# Fitting a nanobody to a polar, helical surface

How does a binder grip a surface that water already solvates well? The site on this target, an ArsR/SmtB family metalloregulatory transcription factor from Gammaproteobacteria, was mostly helical, with a few alanines and leucines set among charged and polar side chains. Any polar group that a binder covered would give up water and need something in return.

The target sequence: MSSADLLNSLSHPTRLHIVQLLHTENGLCVNDVAARLEISQANASRHLCLLNQGGAVVFERQHNKKIYKAKPLVVELINTAEEAAKH

The starting nanobody (VHH): EVQLVESGGGVVQPGGSLRLSCAASGFTFSTNSMYWYRQAAGIERELIARISKDGKLFYVDSVKGRFTISRDNSENTMYLQMNSLRAEDTGLYYCAKEKDPRLPGSPLIWGQGTLVTVSS

Predicted structure:
């Protein structure tokens, strides 16, 4: 995974929101993401897939569902980018 | 002080019905999305339903058609009508809200839970 692939996966407001949510909740399934962002399950699944392909999130299977978690370094990257955008 | 107090839990036979309530105080209820979660023994809490501040509904597949979430902003209360109950619906039922609904990624805050037991 290149850093460009990672940055591309993060260049969407919804995907930034998903990463923050996954961090705060220490992992969520697609249903939680869809409900919290008020988007369809299909849309949430698409965004999670794009984030996973770009290397921003990982998942583990628990009880027949995927629990997605944000990578700690990616959370730090987003926080830094948000601070840079404010100034 | 934010308080979320669930009530209406009890013991019911399969196929029965229960109505849960979540009485809310300490915040502006009408501007908050509200959630129902449940927790069966030995597993993590799972989302069941959400009702947005604007009344938009979300249900997980396992409860669609059986459960109905609603809210009464004048009474600061959210409801969960549970019909056609199954043994798998047994667990602690929690209401929740985002701590700060204006912040992206806000954590949830929780009530104490009300126990629902579905057994023959």
């Amino acid at each position: 995974m290149s850093s460009a692939d990672l940055l591309n996966s993060l260049s969407h407001p919804t995907r930034l929101h998903i990463v923050q949510l996954l961090h705060t909740e220490n992992g969520l399934c697609v249903n939680d993401v869809a409900a919290r962002l008020e988007i369809s399950q299909a849309n949430a699944s698409r965004h999670l897939c794009l984030l996973n392909q770009g290397g921003a999130v990982v998942f583990e299977r628990q009880h027949n569902k995927k629990i997605y978690k944000a990578k700690p370094l990616v959370v730090e990257l987003i926080n830094t980018a948000e601070e840079a955008a404010k100034h | 002080e934010v308080q979320l107090v669930e009530s209406g839990g009890g013991v019911v036979q399969p196929g029965g019905s229960l109505r849960l309530s979540c009485a809310a105080s300490g915040f502006t209820f009408s501007t908050n999305s509200m959630y129902w979660y449940r927790q069966a023994a030995g597993i993590e809490r799972e989302l069941i339903a959400r009702i947005s501040k604007d009344g938009k509904l979300f249900y997980v597949d396992s409860v669609k058609g059986r459960f109905t979430i609603s809210r009464d902003n004048s009474e600061n209360t959210m409801y969960l009508q549970m019909n056609s109950l199954r043994a798998e619906d047994t667990g602690l039922y929690y209401c929740a809200k985002e701590k700060d609904p204006r912040l992206p990624g806000s954590p949830l805050i929780w009530g104490q839970g009300t126990l629902v037991t579905v057994s023959s």

Nobody measured binding here; every structure and outcome came from computational prediction. Residues are numbered sequentially along each chain, without an antibody numbering scheme.

In the starting model, the binder's CDR3 ran past target His17, Thr24 and Glu25, and joined Tyr35 of CDR1 around target Arg36. CDR2 and the framework covered target Asn31, Asp32, Ala34, Ala35 and Glu38. Each mutant was built on the best design so far, the incumbent, and compared with it.

## 1. Y35Q

Provided Y35Q was present, the binder's predicted hold on the target loosened greatly. In CDR1, Tyr35 had rested against target Arg36, and with glutamine the binder could not be placed reliably. An aromatic ring offers arginine a broad face, which a flexible amide probably could not replace. The starting design remained the incumbent.

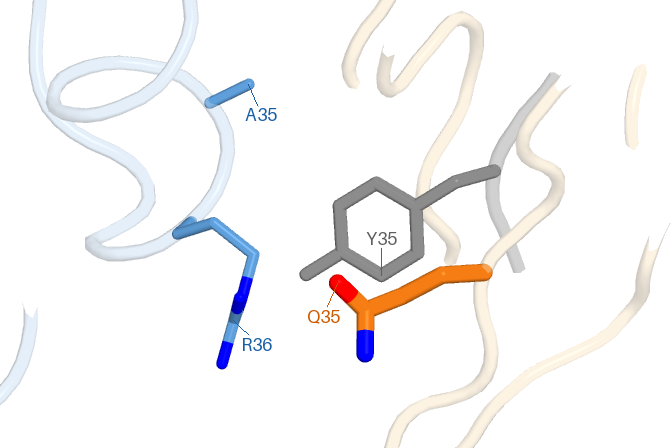
Y35Q beside target Ala35 and Arg36, with the old side chain gray, the new one orange and target residues blue. Dashes in these pictures mark polar contacts in a single prediction; a bond that most other predictions lack is treated as absent in the text.

## 2. F58E

Following F58E, the binder was predicted to bind far more weakly. Phe58 in CDR2 had covered target Asn31, Ala34 and Ala35, whereas the mutant gave no trustworthy arrangement of the complex. Alanines offer a carboxylate nothing to pair with, so burying one there was probably costly. Phenylalanine stayed.

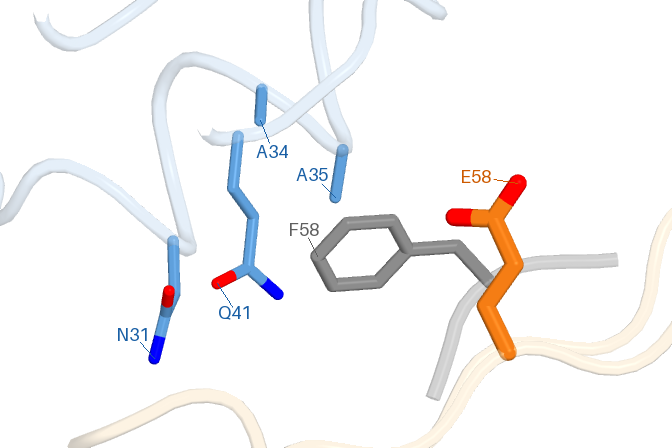
F58E with target Asn31, Ala34, Ala35 and Gln41.

## 3. G105T

When G105T was introduced, predicted binding improved. Gly105 in CDR3 had made backbone hydrogen bonds to target His17 and Thr24. Threonine kept the bond to Thr24 and, in place of the other, nestled against target His17, Gln20 and Leu21. Its compact side chain apparently filled space that glycine had left open. This mutant became the incumbent.

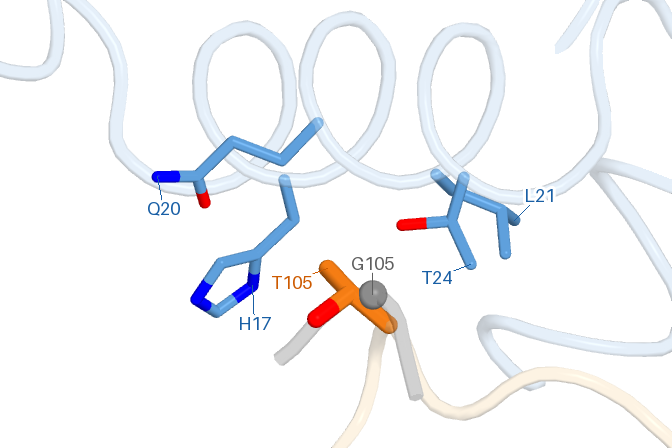
G105T among target His17, Gln20, Leu21 and Thr24.

## 4. T105P

The computed result for T105P was weaker binding. Proline still touched target Gln20, Leu21 and Thr24, but lacked threonine's contact with His17 and its backbone hydrogen bond to Thr24. Binder Pro104 also left target His17, and binder Arg50 lost the incumbent's salt bridge to target Glu38. Proline has no amide hydrogen and restricts the backbone, either of which may have unsettled the loop. Threonine was retained.

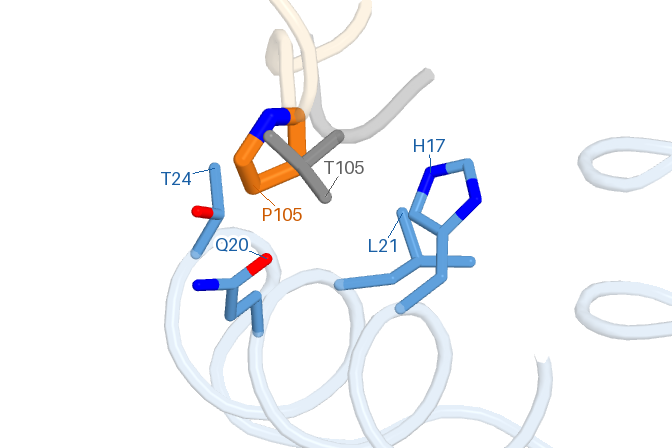
T105P with target His17, Gln20, Leu21 and Thr24.

## 5. F58D+E98D

With F58D+E98D present, the modelled hold loosened sharply. Binder Phe58 had covered the target's Asn31, Ala34 and Ala35, while Glu98 in CDR3 had formed a salt bridge with target Arg36. No dependable pose remained. Charge at position 58 was a plausible cause, given F58E, but the shorter acid at 98 could also have contributed. Neither mutation was kept.

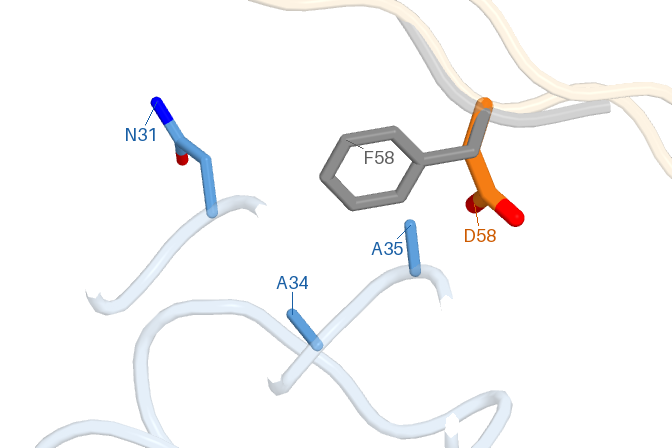
F58D, with the mutant laid onto the earlier design's pose, beside target Asn31, Ala34 and Ala35.

## 6. S106D

Following S106D, the binder was expected to bind more weakly. This CDR3 position kept its backbone hydrogen bond to target Arg36, but binder Pro104 slipped off target His17. An acid near an arginine might have seemed attractive, yet no salt bridge appeared. The charge may have cost solvation without earning a partner, and serine stayed.

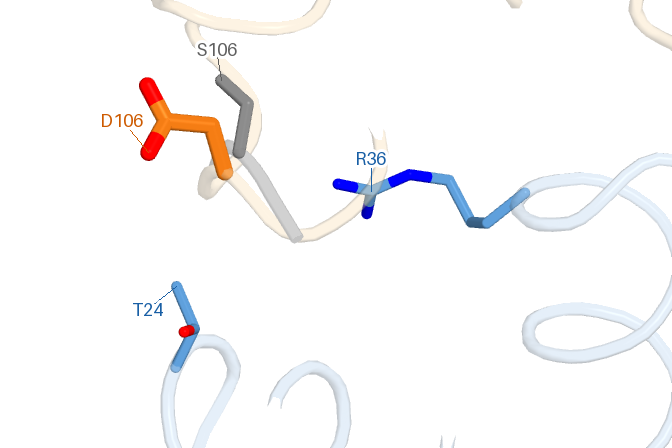
S106D near target Thr24 and Arg36.

## 7. L108I

When L108I was introduced, predicted binding weakened greatly. Like leucine, isoleucine at this CDR3 position lay against target Arg36 and made a backbone hydrogen bond to target Glu25. Elsewhere, binder Leu47 lost touch with target Asn31, and binder Pro104 with target His17. Branching closer to the backbone may have shifted the fit, though the contacts hardly explained so large a drop. The mutation was discarded.

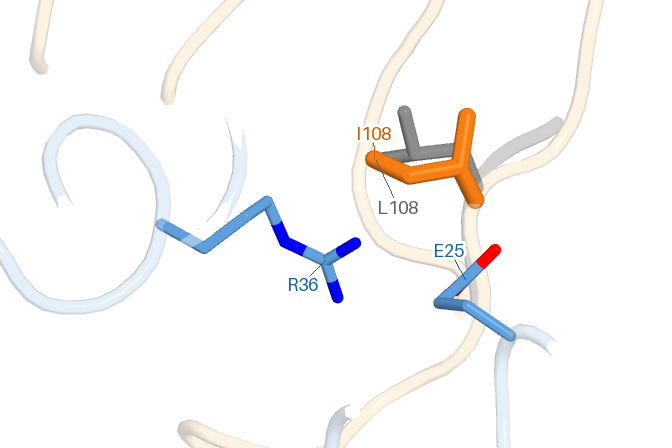
L108I beside target Glu25 and Arg36.

## 8. S106T

Computed binding for S106T was essentially unaltered. The backbone hydrogen bond to target Arg36 persisted, while neighbouring binder Thr105 traded its backbone hydrogen bond to target Thr24 for one through its side chain. There seemed to be room for an extra methyl group but no reward for it, so the incumbent stood.

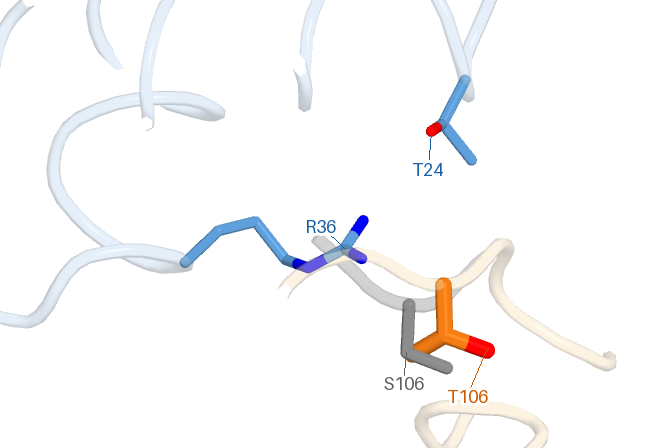
S106T near target Thr24 and Arg36.

## 9. T105M

Provided T105M was present, the predicted hold loosened. Methionine preserved threonine's contacts with target His17, Gln20, Leu21 and Thr24 and even reached Leu37, but binder Pro104 came away from His17. Touching more of the target did not help, perhaps because a long, flexible chain was costly to immobilize or crowded the loop. Thr105 stayed.

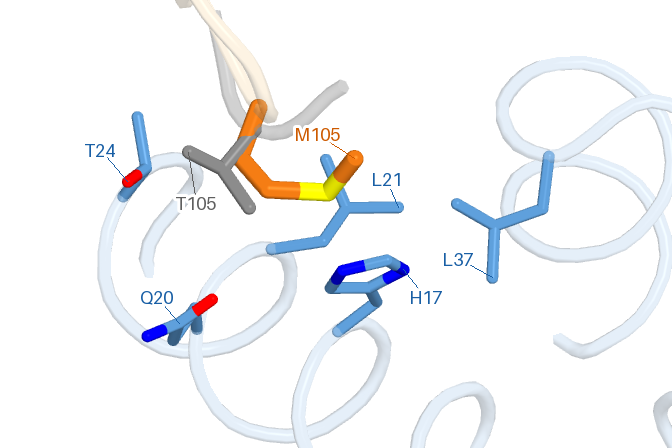
T105M among target His17, Gln20, Leu21, Thr24 and Leu37.

## 10. K56G

Following K56G, the binder was predicted to bind more strongly. Lys56 in CDR2 had only grazed target Glu38, and glycine made no lasting contact. Binder Tyr35 gained contact with target Ala35, while binder Arg50 lost its packing and salt bridge with Glu38. Glycine may have relaxed the CDR2 turn, but the contacts alone did not account for the gain. K56G was carried forward.

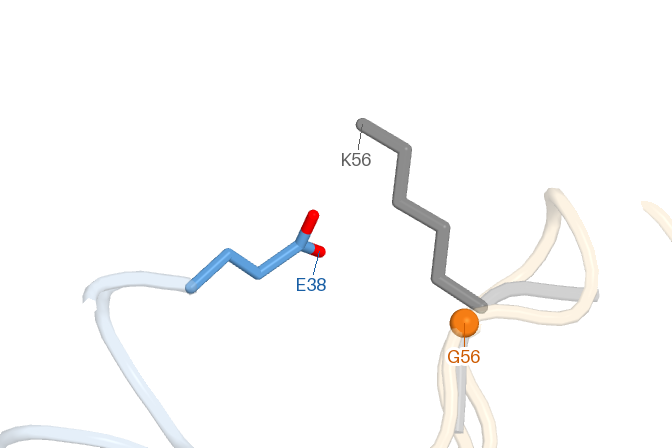
K56G with target Glu38.

## 11. S106T

When S106T was introduced into this new incumbent, predicted binding again stayed about the same. The backbone bond to target Arg36 held, binder Thr105 made the same exchange of bonds at target Thr24, and binder Pro104 gained a backbone hydrogen bond to target His17. That added bond brought no evident benefit, and serine was retained.

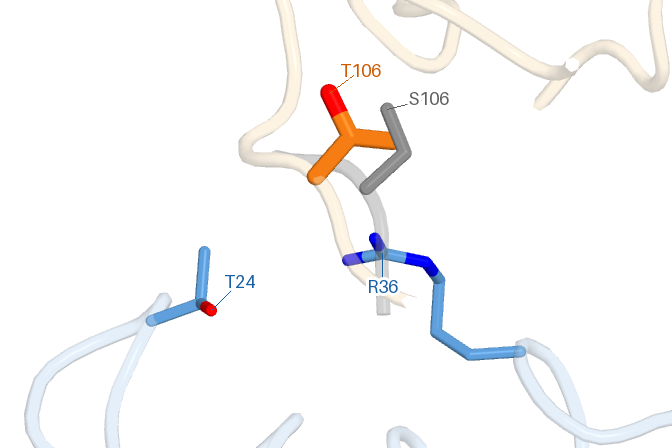
S106T beside target Thr24 and Arg36.

## 12. P101G

The computed result for P101G was tighter binding. Neither residue at this CDR3 position touched the target consistently. However, binder Glu98 now packed against its salt-bridge partner, target Arg36, so a freer backbone may have let the loop settle. Binder Pro104 lost its packing with target His17, as it had in several poorer mutants, which suggested that this contact was itself dispensable. The mutant took over as incumbent.

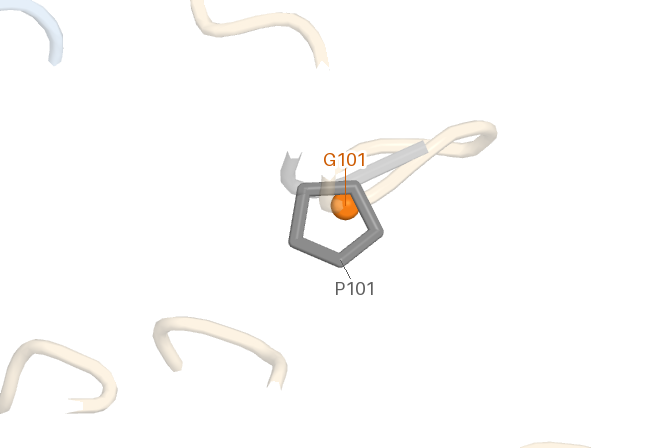
P101G, with no target residue close enough to be drawn.

## 13. S33N+P107R

With S33N+P107R present, the modelled hold tightened. In CDR1, Ser33 had scarcely reached target Glu38, whereas the longer asparagine formed a hydrogen bond to it. In CDR3, Arg107 kept proline's packing against target Thr24 and added a hydrogen bond to that residue's backbone. Both new side chains plausibly supplied donors to available oxygens, but neither was tested alone. They entered the incumbent together.

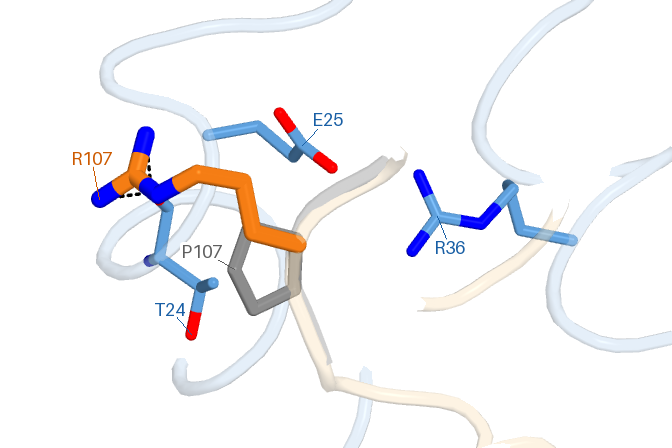
P107R beside target Thr24, Glu25 and Arg36.

## 14. N33D+R50N

Following N33D+R50N, the binder was predicted to bind far more weakly, and in a different pose. Binder Asn33 had hydrogen-bonded to target Glu38, while Arg50 in CDR2 had leaned on Glu38 and bonded to the backbone of target Ala35. Now Asp33 found no steady partner, and Asn50 merely brushed target Arg46. Adding an acid and removing a base probably made this region inhospitable to Glu38, although the two effects could not be separated. The pair was dropped.

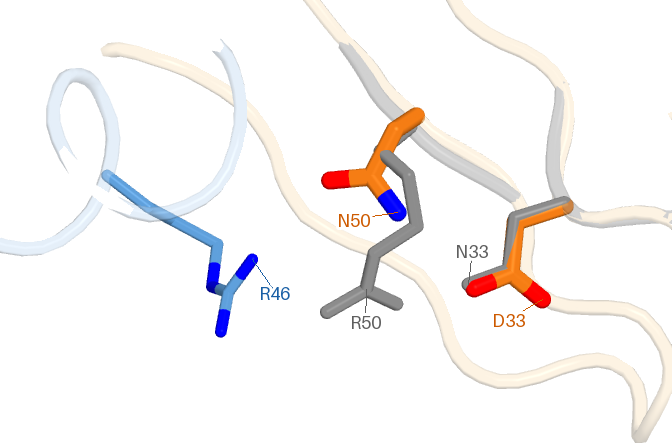
N33D+R50N near target Arg46, with the old binder laid onto the new pose.

## 15. S52Y

When S52Y was introduced, predicted binding fell steeply. Ser52 in CDR2 had made only glancing contact with target Glu38, and the tyrosine mutant yielded no convincing complex. A lightly engaged position need not have room to spare, and the ring may have collided with the target or with its own neighbours. Serine stayed.

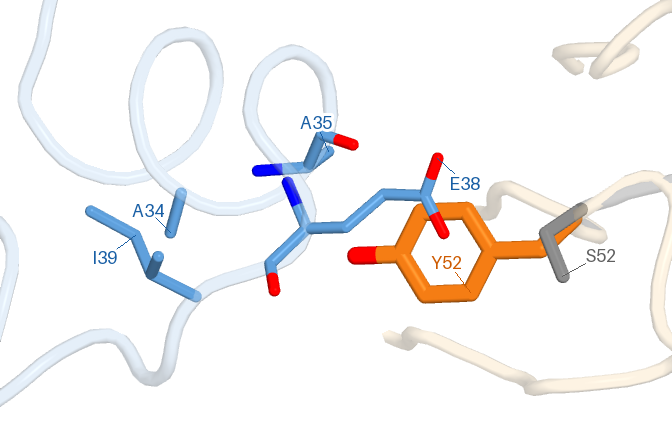
S52Y, with the mutant laid onto the earlier design's pose, near target Ala34, Ala35, Glu38 and Ile39.

## 16. F58H

Computed binding for F58H was weaker. Where binder Phe58 had spanned target Asn31, Ala34 and Ala35, histidine touched only Ala35. A smaller, more polar ring seemed a partial substitute at best, which agreed with the earlier acidic replacements in pointing to a preference for nonpolar surface here. The incumbent was unchanged.

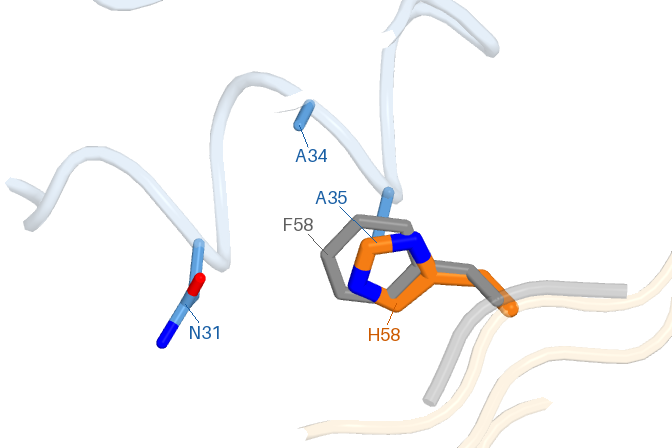
F58H with target Asn31, Ala34 and Ala35.

## 17. R50N+T105F

Provided R50N+T105F was present, the predicted hold loosened drastically. Binder Arg50 had engaged target Ala35 and Glu38, and binder Thr105 had fitted among target His17, Gln20, Leu21 and Thr24. The mutant could not be positioned with any certainty. Losing arginine's reach, forcing a ring into threonine's space, or both could have been responsible. Neither mutation was kept.

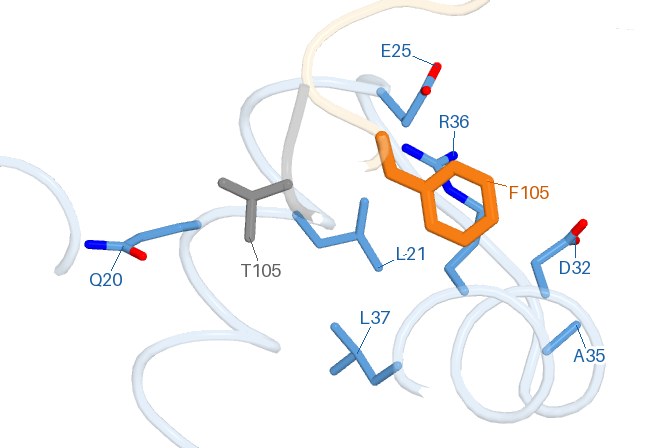
T105F, with the mutant laid onto the earlier design's pose, among target residues including Gln20, Leu21, Arg36 and Leu37.

## 18. P104R

Following P104R, the binder was expected to bind about as strongly as before. Pro104 in CDR3 had by now only skimmed target Leu21, Arg36 and Leu37. Arginine gained a backbone hydrogen bond to Arg36 and a salt bridge to target Glu38. The cost of desolvating and ordering a long side chain may have cancelled those gains. Proline was retained.

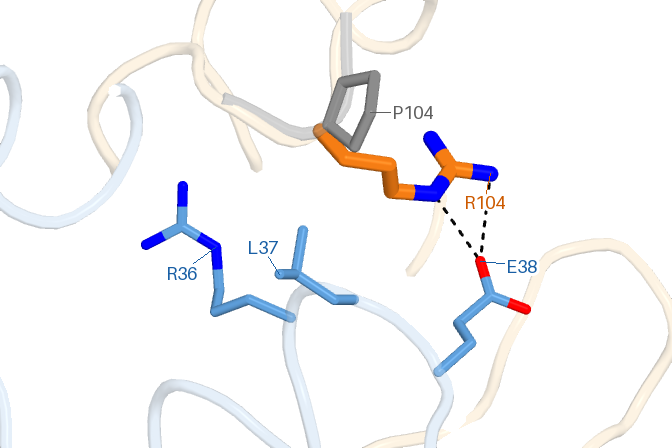
P104R beside target Arg36, Leu37 and Glu38.

## 19. S106K

When S106K was introduced, predicted binding weakened. The backbone hydrogen bond to target Arg36 survived, but binder Thr105 lost its contact with target His17. Repulsion from Arg36 was possible, yet aspartate had also done poorly here while threonine was tolerated. The simplest reading was a preference for a small, uncharged side chain, and Ser106 stayed.

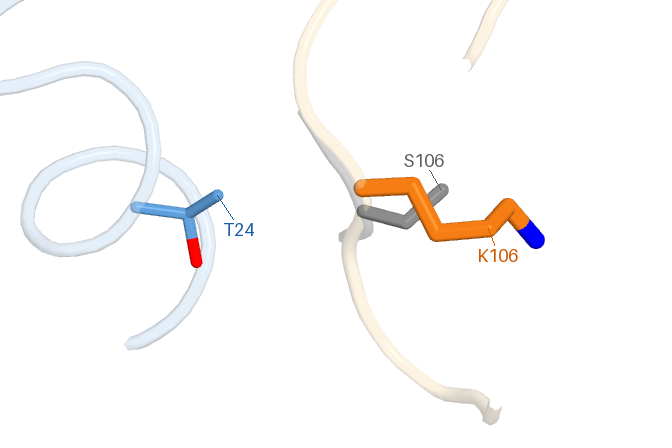
S106K near target Thr24.

## What the target asked of a binder

The best design overall carried S33N+K56G+P101G+G105T+P107R. It was predicted to bind far better than the starting nanobody, with a confidently modelled interface.

Its sequence: EVQLVESGGGVVQPGGSLRLSCAASGFTFSTNNMYWYRQAAGIERELIARISKDGGLFYVDSVKGRFTISRDNSENTMYLQMNSLRAEDTGLYYCAKEKDGRLPTSRLIWGQGTLVTVSS

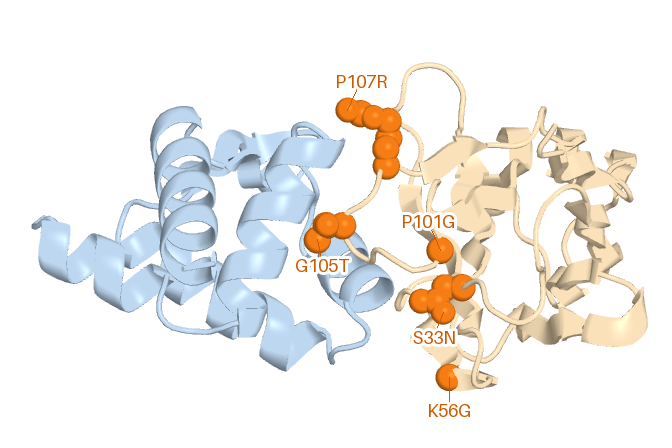
The whole final complex, with the target pale blue, the binder pale orange and the side chains that differ from the start as orange spheres.

The predictions favored a binder that surrounded target Arg36, using the aromatic ring of Tyr35, the carboxylate of Glu98, the backbone of Ser106 and the side chain of Leu108. They favored a nonpolar ring at binder position 58 over the target's alanines, and compact threonine at 105 against target His17, Gln20 and Leu21. Hydrogen-bond donors at binder positions 33 and 107 helped as a pair, and glycines at 56 and 101 helped without steady contacts of their own.

Binder Arg50 engaged target Ala35 and Glu38, although, like Glu98, it was never changed alone. In the framework, Tyr37 hydrogen-bonded to target Asp32, Glu46 paired with target Lys65, and Leu47 and Val60 lay against target Asn31, all untested by mutation.

On the binder, the predictions argued against glutamine at 35, acidic or more polar replacements at 58, a bulky ring at 52, proline or methionine at 105, either charge at 106, and isoleucine at 108. Extra contacts alone were no guarantee of better predicted binding, and what the models favored was closely fitting side chains on loops that seemed free enough to seat them.